# Mutating a minibinder against a glutaredoxin family protein

The target was a glutaredoxin family protein from a Planctomycetota bacterium.

Target sequence: MIPQTVAGVLYSRRGCHLCEQAEDLVAVLMPAVVIRDVDAEPATRMRYGDRVPVLEVDGAVVMEGRFDERALAAWLAVRTTTRG

Starting binder: SREIRRRIREIEREVEEVVREVEERGLEDSPLGRRLRVIKERLFGKLRALKRAVTDARKENWIRVRRDAIGLFRWYSRILERLRELLAALQ

This is the structural model for those sequences.
């Protein structure tokens, strides 16, 4: 068990190529992230609908659009080191 | 096209090796096992589409088919590497 698993939400849309890539990455790098349909609620559709995929952690957007494996891994490494 | 088909078989074997390891460790119904099934389903769908594209390729679009294949192989080779790391971390 990884005791410092980062929780969050990935807003995604079916049939979106960039969303599929983001889903693959969070499945392996961030197991506590929940994937949600951006269109399921009007508020999230208005906020993120034109920006998907959007990864939100602690209320802040960490990454959106084209997800990069190295950039996300680096962000996770810094967060883990900074938080202890 | 023969090299692309060989690489497809290699990735398919790598996925099946990870699946077998997950099953041998009793993890098929764990969060890891569920994530693996989703990734496998998506990847195998893309590999089927690539097989069709290679079969249907003509001289005018072969460069694009090859570039798409390279991108797909590179992406999922990284994903598989990360899956193996995650699986190793659970020992």
């Amino acid at each position: 068990m990884i005791p410092q698993t980062v929780a969050g939400v990935l807003y995604s849309r079916r049939g979106c190529h960039l969303c599929e890539q983001a889903e693959d990455l969070v499945a392996v790098l961030m197991p506590a992230v929940v994937i949600r349909d951006v269109d399921a609620e009007p508020a999230t559709r208005m906020r993120y609908g034109d920006r998907v995929p959007v990864l939100e952690v602690d209320g802040a957007v960490v990454m959106e659009g084209r997800f990069d494996e190295r950039a996300l891994a680096a962000w996770l490494a810094v967060r883990t080191t900074t938080r202890g | 096209s023969r090299e692309i088909r060989r690489r497809i078989r290699e990735i398919e074997r790598e996925v099946e090796e990870v699946v077998r390891e997950v099953e041998e460790r009793g993890l098929e119904d764990s969060p890891l096992g569920r994530r693996l099934r989703v990734i496998k389903e998506r990847l195998f769908g893309k590999l089927r589409a690539l097989k069709r594209a290679v079969t249907d390729a003509r001289k005018e679009n072969w460069i694009r088919v090859r570039r798409d294949a390279i991108g797909l192989f590179r992406w999922y080779s990284r994903i598989l590497e990360r899956l193996r790391e995650l699986l190793a971390a659970l020992q």

Every structure and binding outcome here was computed, and nothing was measured.

## Around target A27 and V28

The first variant was R35→D, in binder helix 2. The arginine hydrogen-bonded to the backbone of target A27 and lay against target A27 and P31. For the modelled complex, this was a strongly affinity-reducing change. No reliable binding pose emerged. Aspartate cannot donate a side-chain hydrogen bond, and its charge may have clashed with this acidic face of the target.

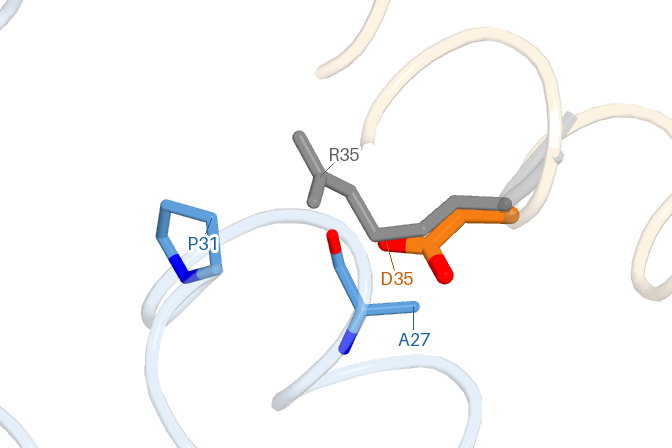
R35→D laid onto the earlier design's pose near target A27 and P31, with the old side chain gray, the new one orange and target residues blue. Here and below, any dashes link polar atoms that lie close in one sampled model; the discussion ignores those that don't recur across predictions.

I79→M, in helix 3, replaced an isoleucine that touched target D24, L25 and V28. The predicted call was reduced binding. The variant could not be placed confidently, so the reason is uncertain, but flexible methionine may have fitted less well than a compact, branched side chain.

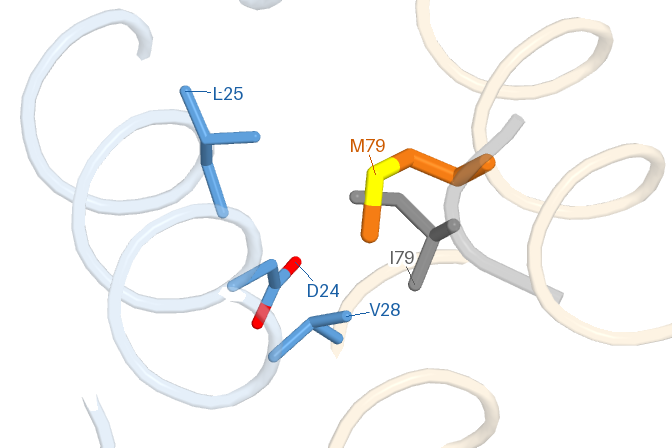
I79→M with target D24, L25 and V28.

R35→N returned to the arginine beside target A27 and P31. With this mutation adopted, the target was expected to be held more tightly, and the variant became the current lead. Asparagine kept the backbone hydrogen bond and packing at A27, although it no longer reached target P31, and binder I79 lost target V28. A short, neutral donor apparently sufficed, which would also explain why the similarly sized aspartate fared badly.

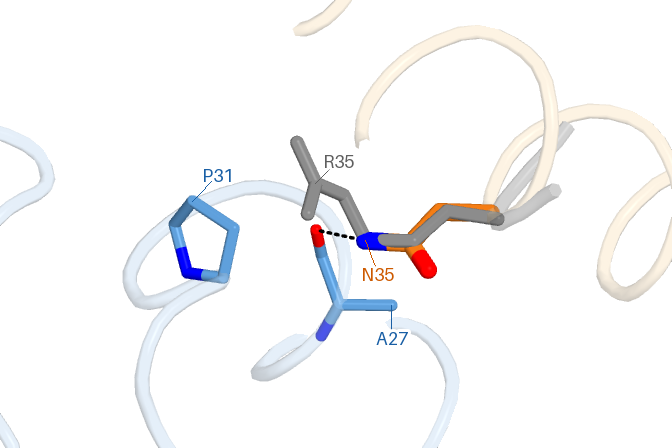
R35→N with target A27 and P31.

## The target helix from E20 to L25

W75→R removed a helix 3 tryptophan that rested on target Q21, L25 and F67. The variant was predicted to leave the binder less able to bind. Arginine retained only Q21, and binder I79 also came away from L25. The broad indole ring probably covered this largely hydrophobic patch in a way a thin, charged chain could not.

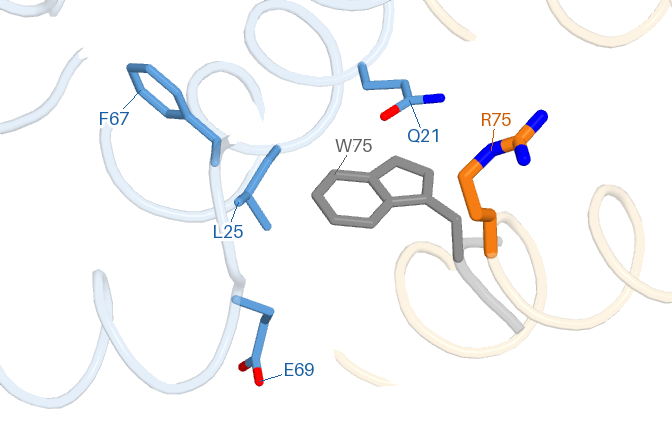
W75→R with target Q21, L25, F67 and E69.

Next door, Y76→H replaced a tyrosine that both packed against and hydrogen-bonded to target D24. In the computed complex, this was an affinity-reducing change. Histidine only grazed D24, probably because it was too short to put a donor where the tyrosine hydroxyl had been.

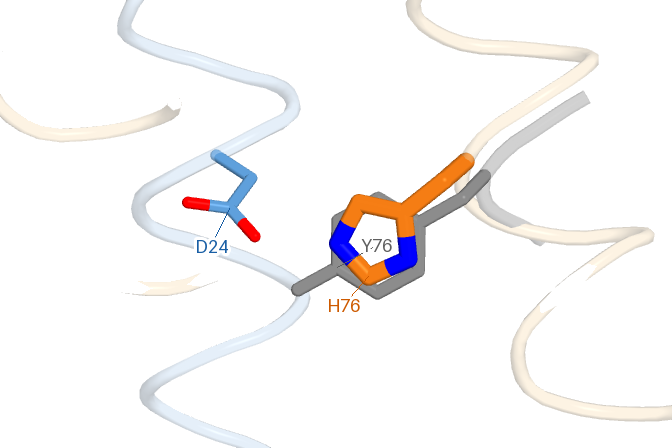
Y76→H with target D24.

R42→G changed a helix 2 arginine that formed salt bridges with target E23 and D24 and leaned on E20 and D24. The prediction called for sharply reduced binding, with no trustworthy pose. Glycine removed a positive charge facing the acidic cluster and may also have loosened the binder's helix.

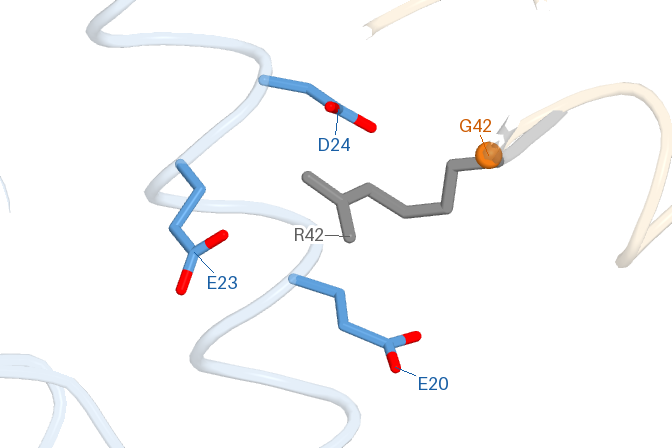
R42→G laid onto the earlier design's pose, with target E20, E23 and D24.

One helical turn along, K46→R exchanged the lysine that formed a salt bridge with target E20. Were it adopted, the target would be held more weakly, according to the prediction. Arginine kept the bridge and added packing on E20, so the local contacts did not explain the drop. Elsewhere, binder R78 came close to target R70, a possible source of repulsion.

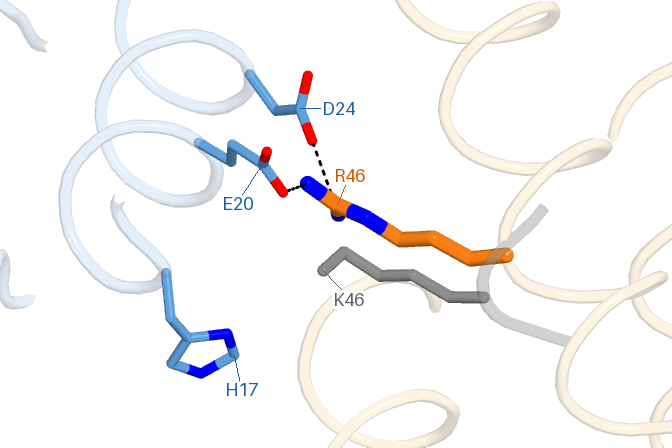
K46→R with target H17, E20 and D24.

W75→N put a small amide in place of the ring lying on target Q21, L25 and F67. This was predicted to leave the binder far less able to bind. Asparagine made no lasting contact with the target, and binder I79 again lost L25. Being short and polar, the new residue probably left the patch uncovered.

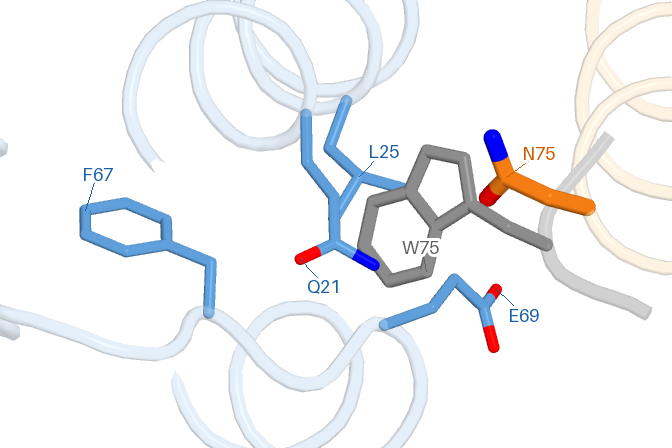
W75→N with target Q21, L25, F67 and E69.

Y76→K swapped the tyrosine hydrogen-bonded to target D24 for a positive side chain. For the modelled complex, the mutation was affinity-reducing. Lysine did form a salt bridge with D24, but the packing was gone. Together with the histidine result, this suggested that the site favored tyrosine's combination of ring and far-reaching hydroxyl over charge alone.

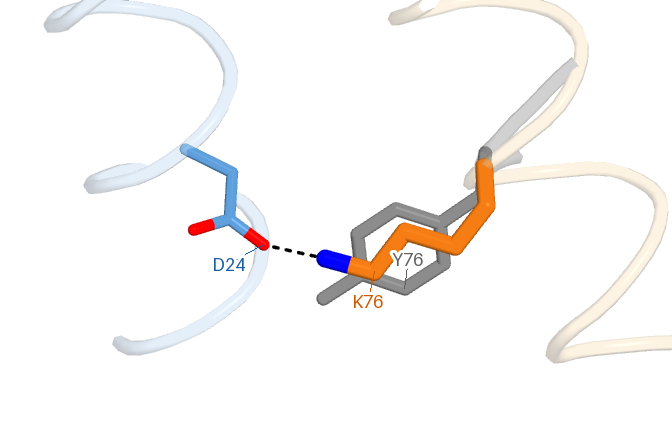
Y76→K with target D24.

## A binder loop and the edge at target E69

R58→S altered a binder loop residue that had no stable contact with the target. The predicted call was enhanced binding, and the current lead now carried both R35→N and R58→S. Serine did not engage the target either, so the contacts did not explain the gain. An effect on the loop's shape was one possibility.

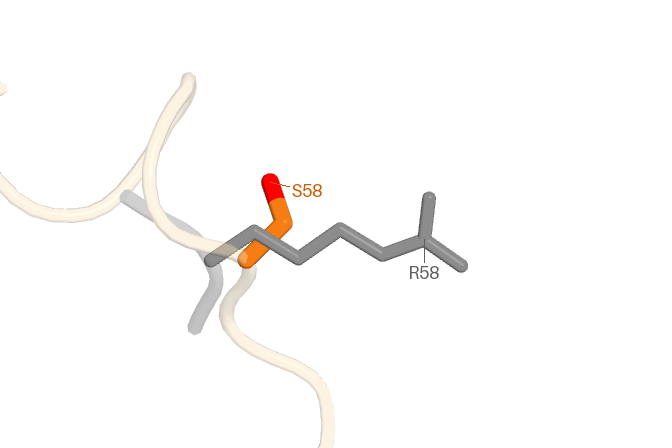
R58→S, with no target residue close enough to be drawn.

R78→K, in helix 3, replaced an arginine resting against target E69. Had it been adopted, the target was expected to be held about equally tightly, so the current lead stayed. Lysine kept the packing and added a salt bridge to E69, while binder I79 picked up target D24. The extra bridge may have earned little because charged groups give up favorable interactions with water when they pair.

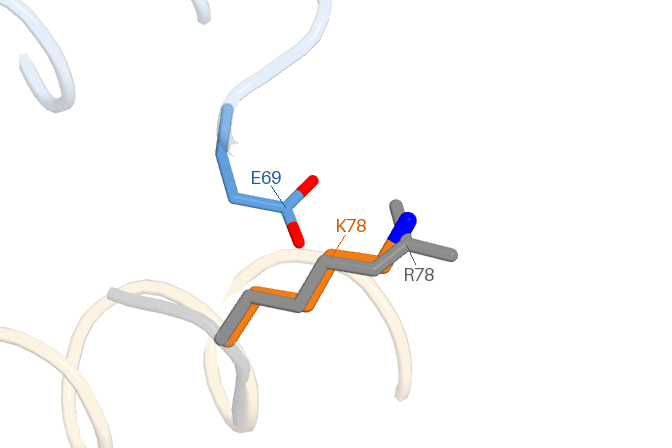
R78→K with target E69.

## Back at target L25 and E20

I79→G removed a side chain whose steady partner in the current lead was target L25. The variant was computed to be much less able to bind, and its placement on the target was unreliable. Glycine probably left a gap and weakened helix 3. Since methionine had also done worse, shape seemed to matter here as well as hydrophobicity.

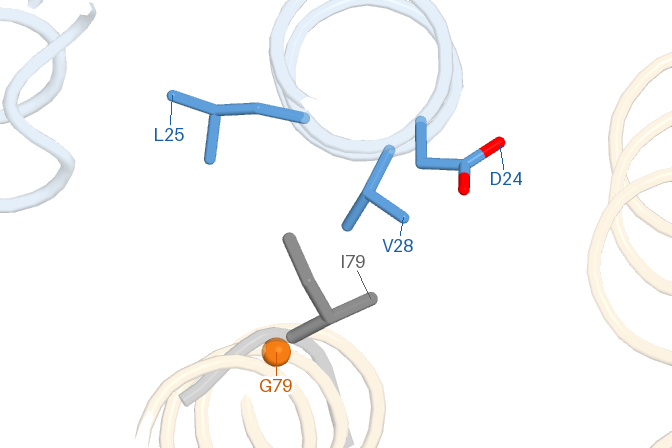
I79→G laid onto the earlier design's pose, with target D24, L25 and V28.

K46→T replaced the lysine paired with target E20 by a short, neutral residue. In the predicted complex, this was a strongly affinity-reducing change. Threonine made no persistent target contact. The missing salt bridge was a likely cause, although the arginine variant had suggested that a bridge alone was not enough.

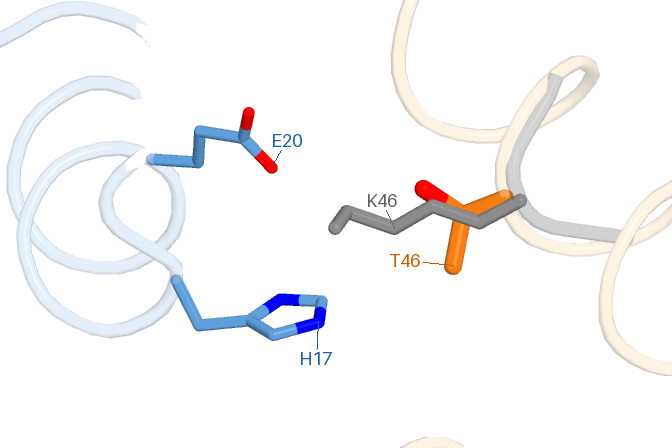
K46→T with target H17 and E20.

W75→T introduced a small, branched residue where tryptophan met target Q21, L25 and F67. The computed verdict was greatly reduced binding. Threonine only brushed Q21, and the binder shifted. Binder K46 gained a hydrogen bond and packing with target H17, and binder I79 reached target D24, but binder N35 lost its packing on target A27 and binder R82 its salt bridge to target E69. The tryptophan may therefore have helped set the whole binder's position.

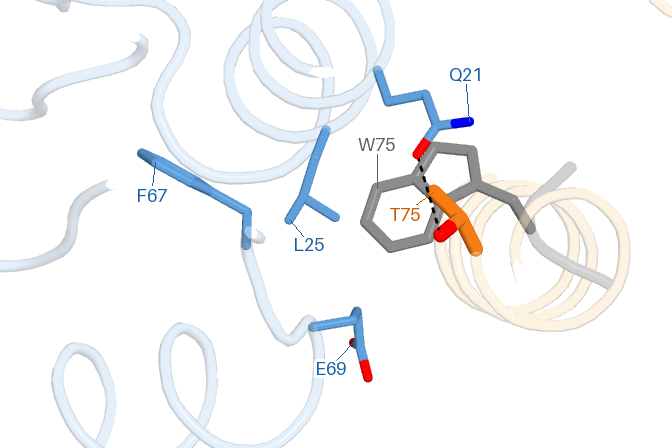
W75→T with target Q21, L25, F67 and E69.

## The target's N-terminus and P31 loop

L90→M changed a leucine near the end of helix 3 that had no regular partner on the target. With it in place, the target was predicted to be held about as tightly, and the mutation was not kept. Methionine just skimmed target I2, probably too lightly to matter.

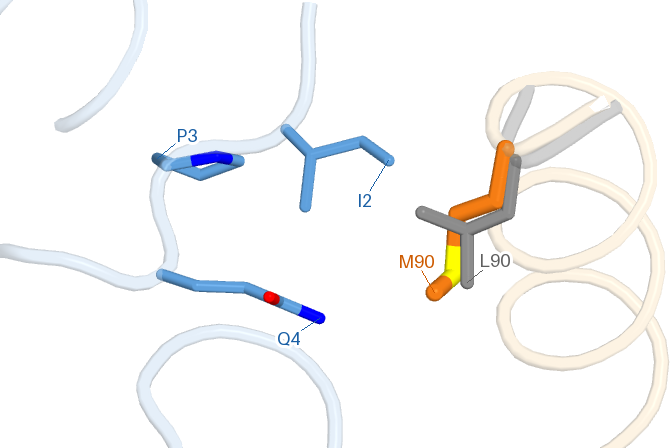
L90→M with target I2, P3 and Q4.

P31→W replaced the binder proline at the start of helix 2, which made only glancing contact with the target's own P31. The variant was predicted to leave the binder better able to bind, and it became the current lead. Tryptophan settled against target P3 and P31. Aromatic rings stack well on prolines, so it plausibly extended the interface onto loops that the smaller residue could hardly reach.

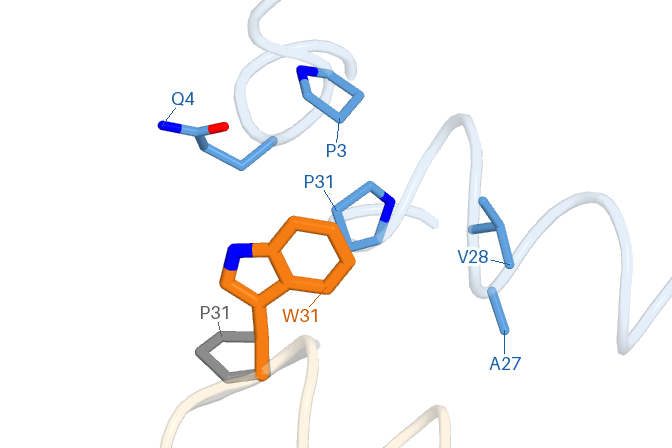
Binder P31→W with target P3, Q4, A27, V28 and P31.

## Beside target E69 and R70

R78→F replaced the arginine that lay against target E69 and near the like-charged target R70. For the modelled complex, this was a strongly affinity-reducing change. Phenylalanine packed against target L25 and E69, binder W75 gained a hydrogen bond to target D24, and binder I79 gained target D24 and V28. However, packing was lost between binder I39 and target D24, binder W75 and target F67, and binder R82 and target E69. The ring may have disturbed its neighbors, and unlike lysine it offered E69 no positive charge.

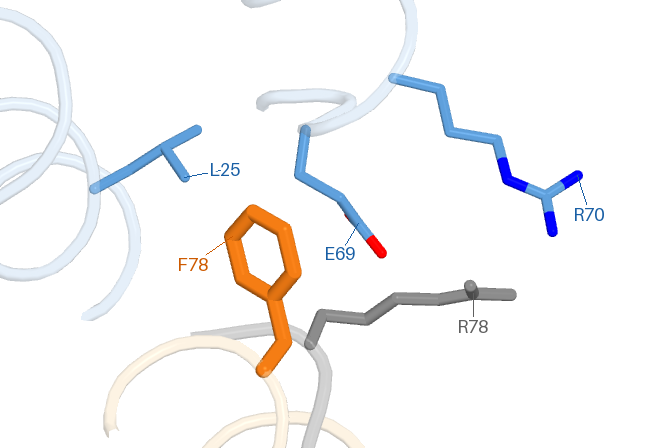
R78→F with target L25, E69 and R70.

## The interface as a whole

The best design carried R35→N, R58→S and P31→W. It was predicted to bind far better than the starting binder, and its interface was modelled with confidence.

Final binder: SREIRRRIREIEREVEEVVREVEERGLEDSWLGRNLRVIKERLFGKLRALKRAVTDASKENWIRVRRDAIGLFRWYSRILERLRELLAALQ

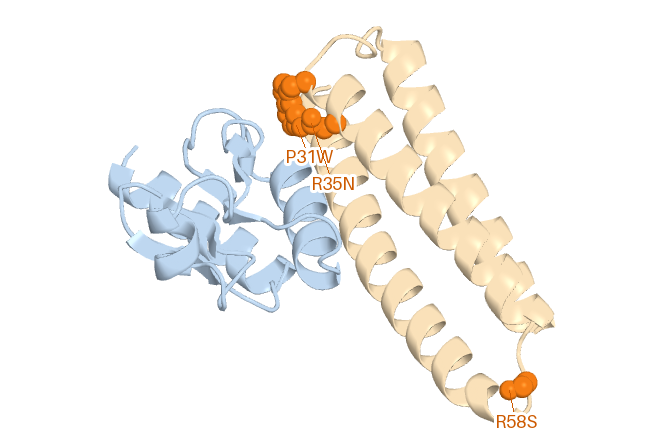
The final complex, with the target pale blue, the binder pale orange and side chains that differ from the start as orange spheres.

The predictions favored a binder that met the target's acidic E20, E23 and D24 with particular side chains: arginine at 42, lysine at 46 and tyrosine at 76. Beside these, they favored W75 over target Q21, L25 and F67, and a branched, hydrophobic I79 against L25. At the edges, the preferences were a neutral hydrogen-bond donor at 35, a large aromatic at 31 against the target's prolines, and either arginine or lysine at 78. Serine was preferred at loop position 58 for unclear reasons. Binder I39, R82, L83 and L86 also contacted the target but were never varied.

The predictions argued most strongly against an acid at 35, glycine at 42 or 79, small polar residues at 46 or 75, and phenylalanine at 78. Even conservative swaps at 46, 76 and 79 lowered predicted binding, so the results favored preserving the center of this interface and making changes around its rim.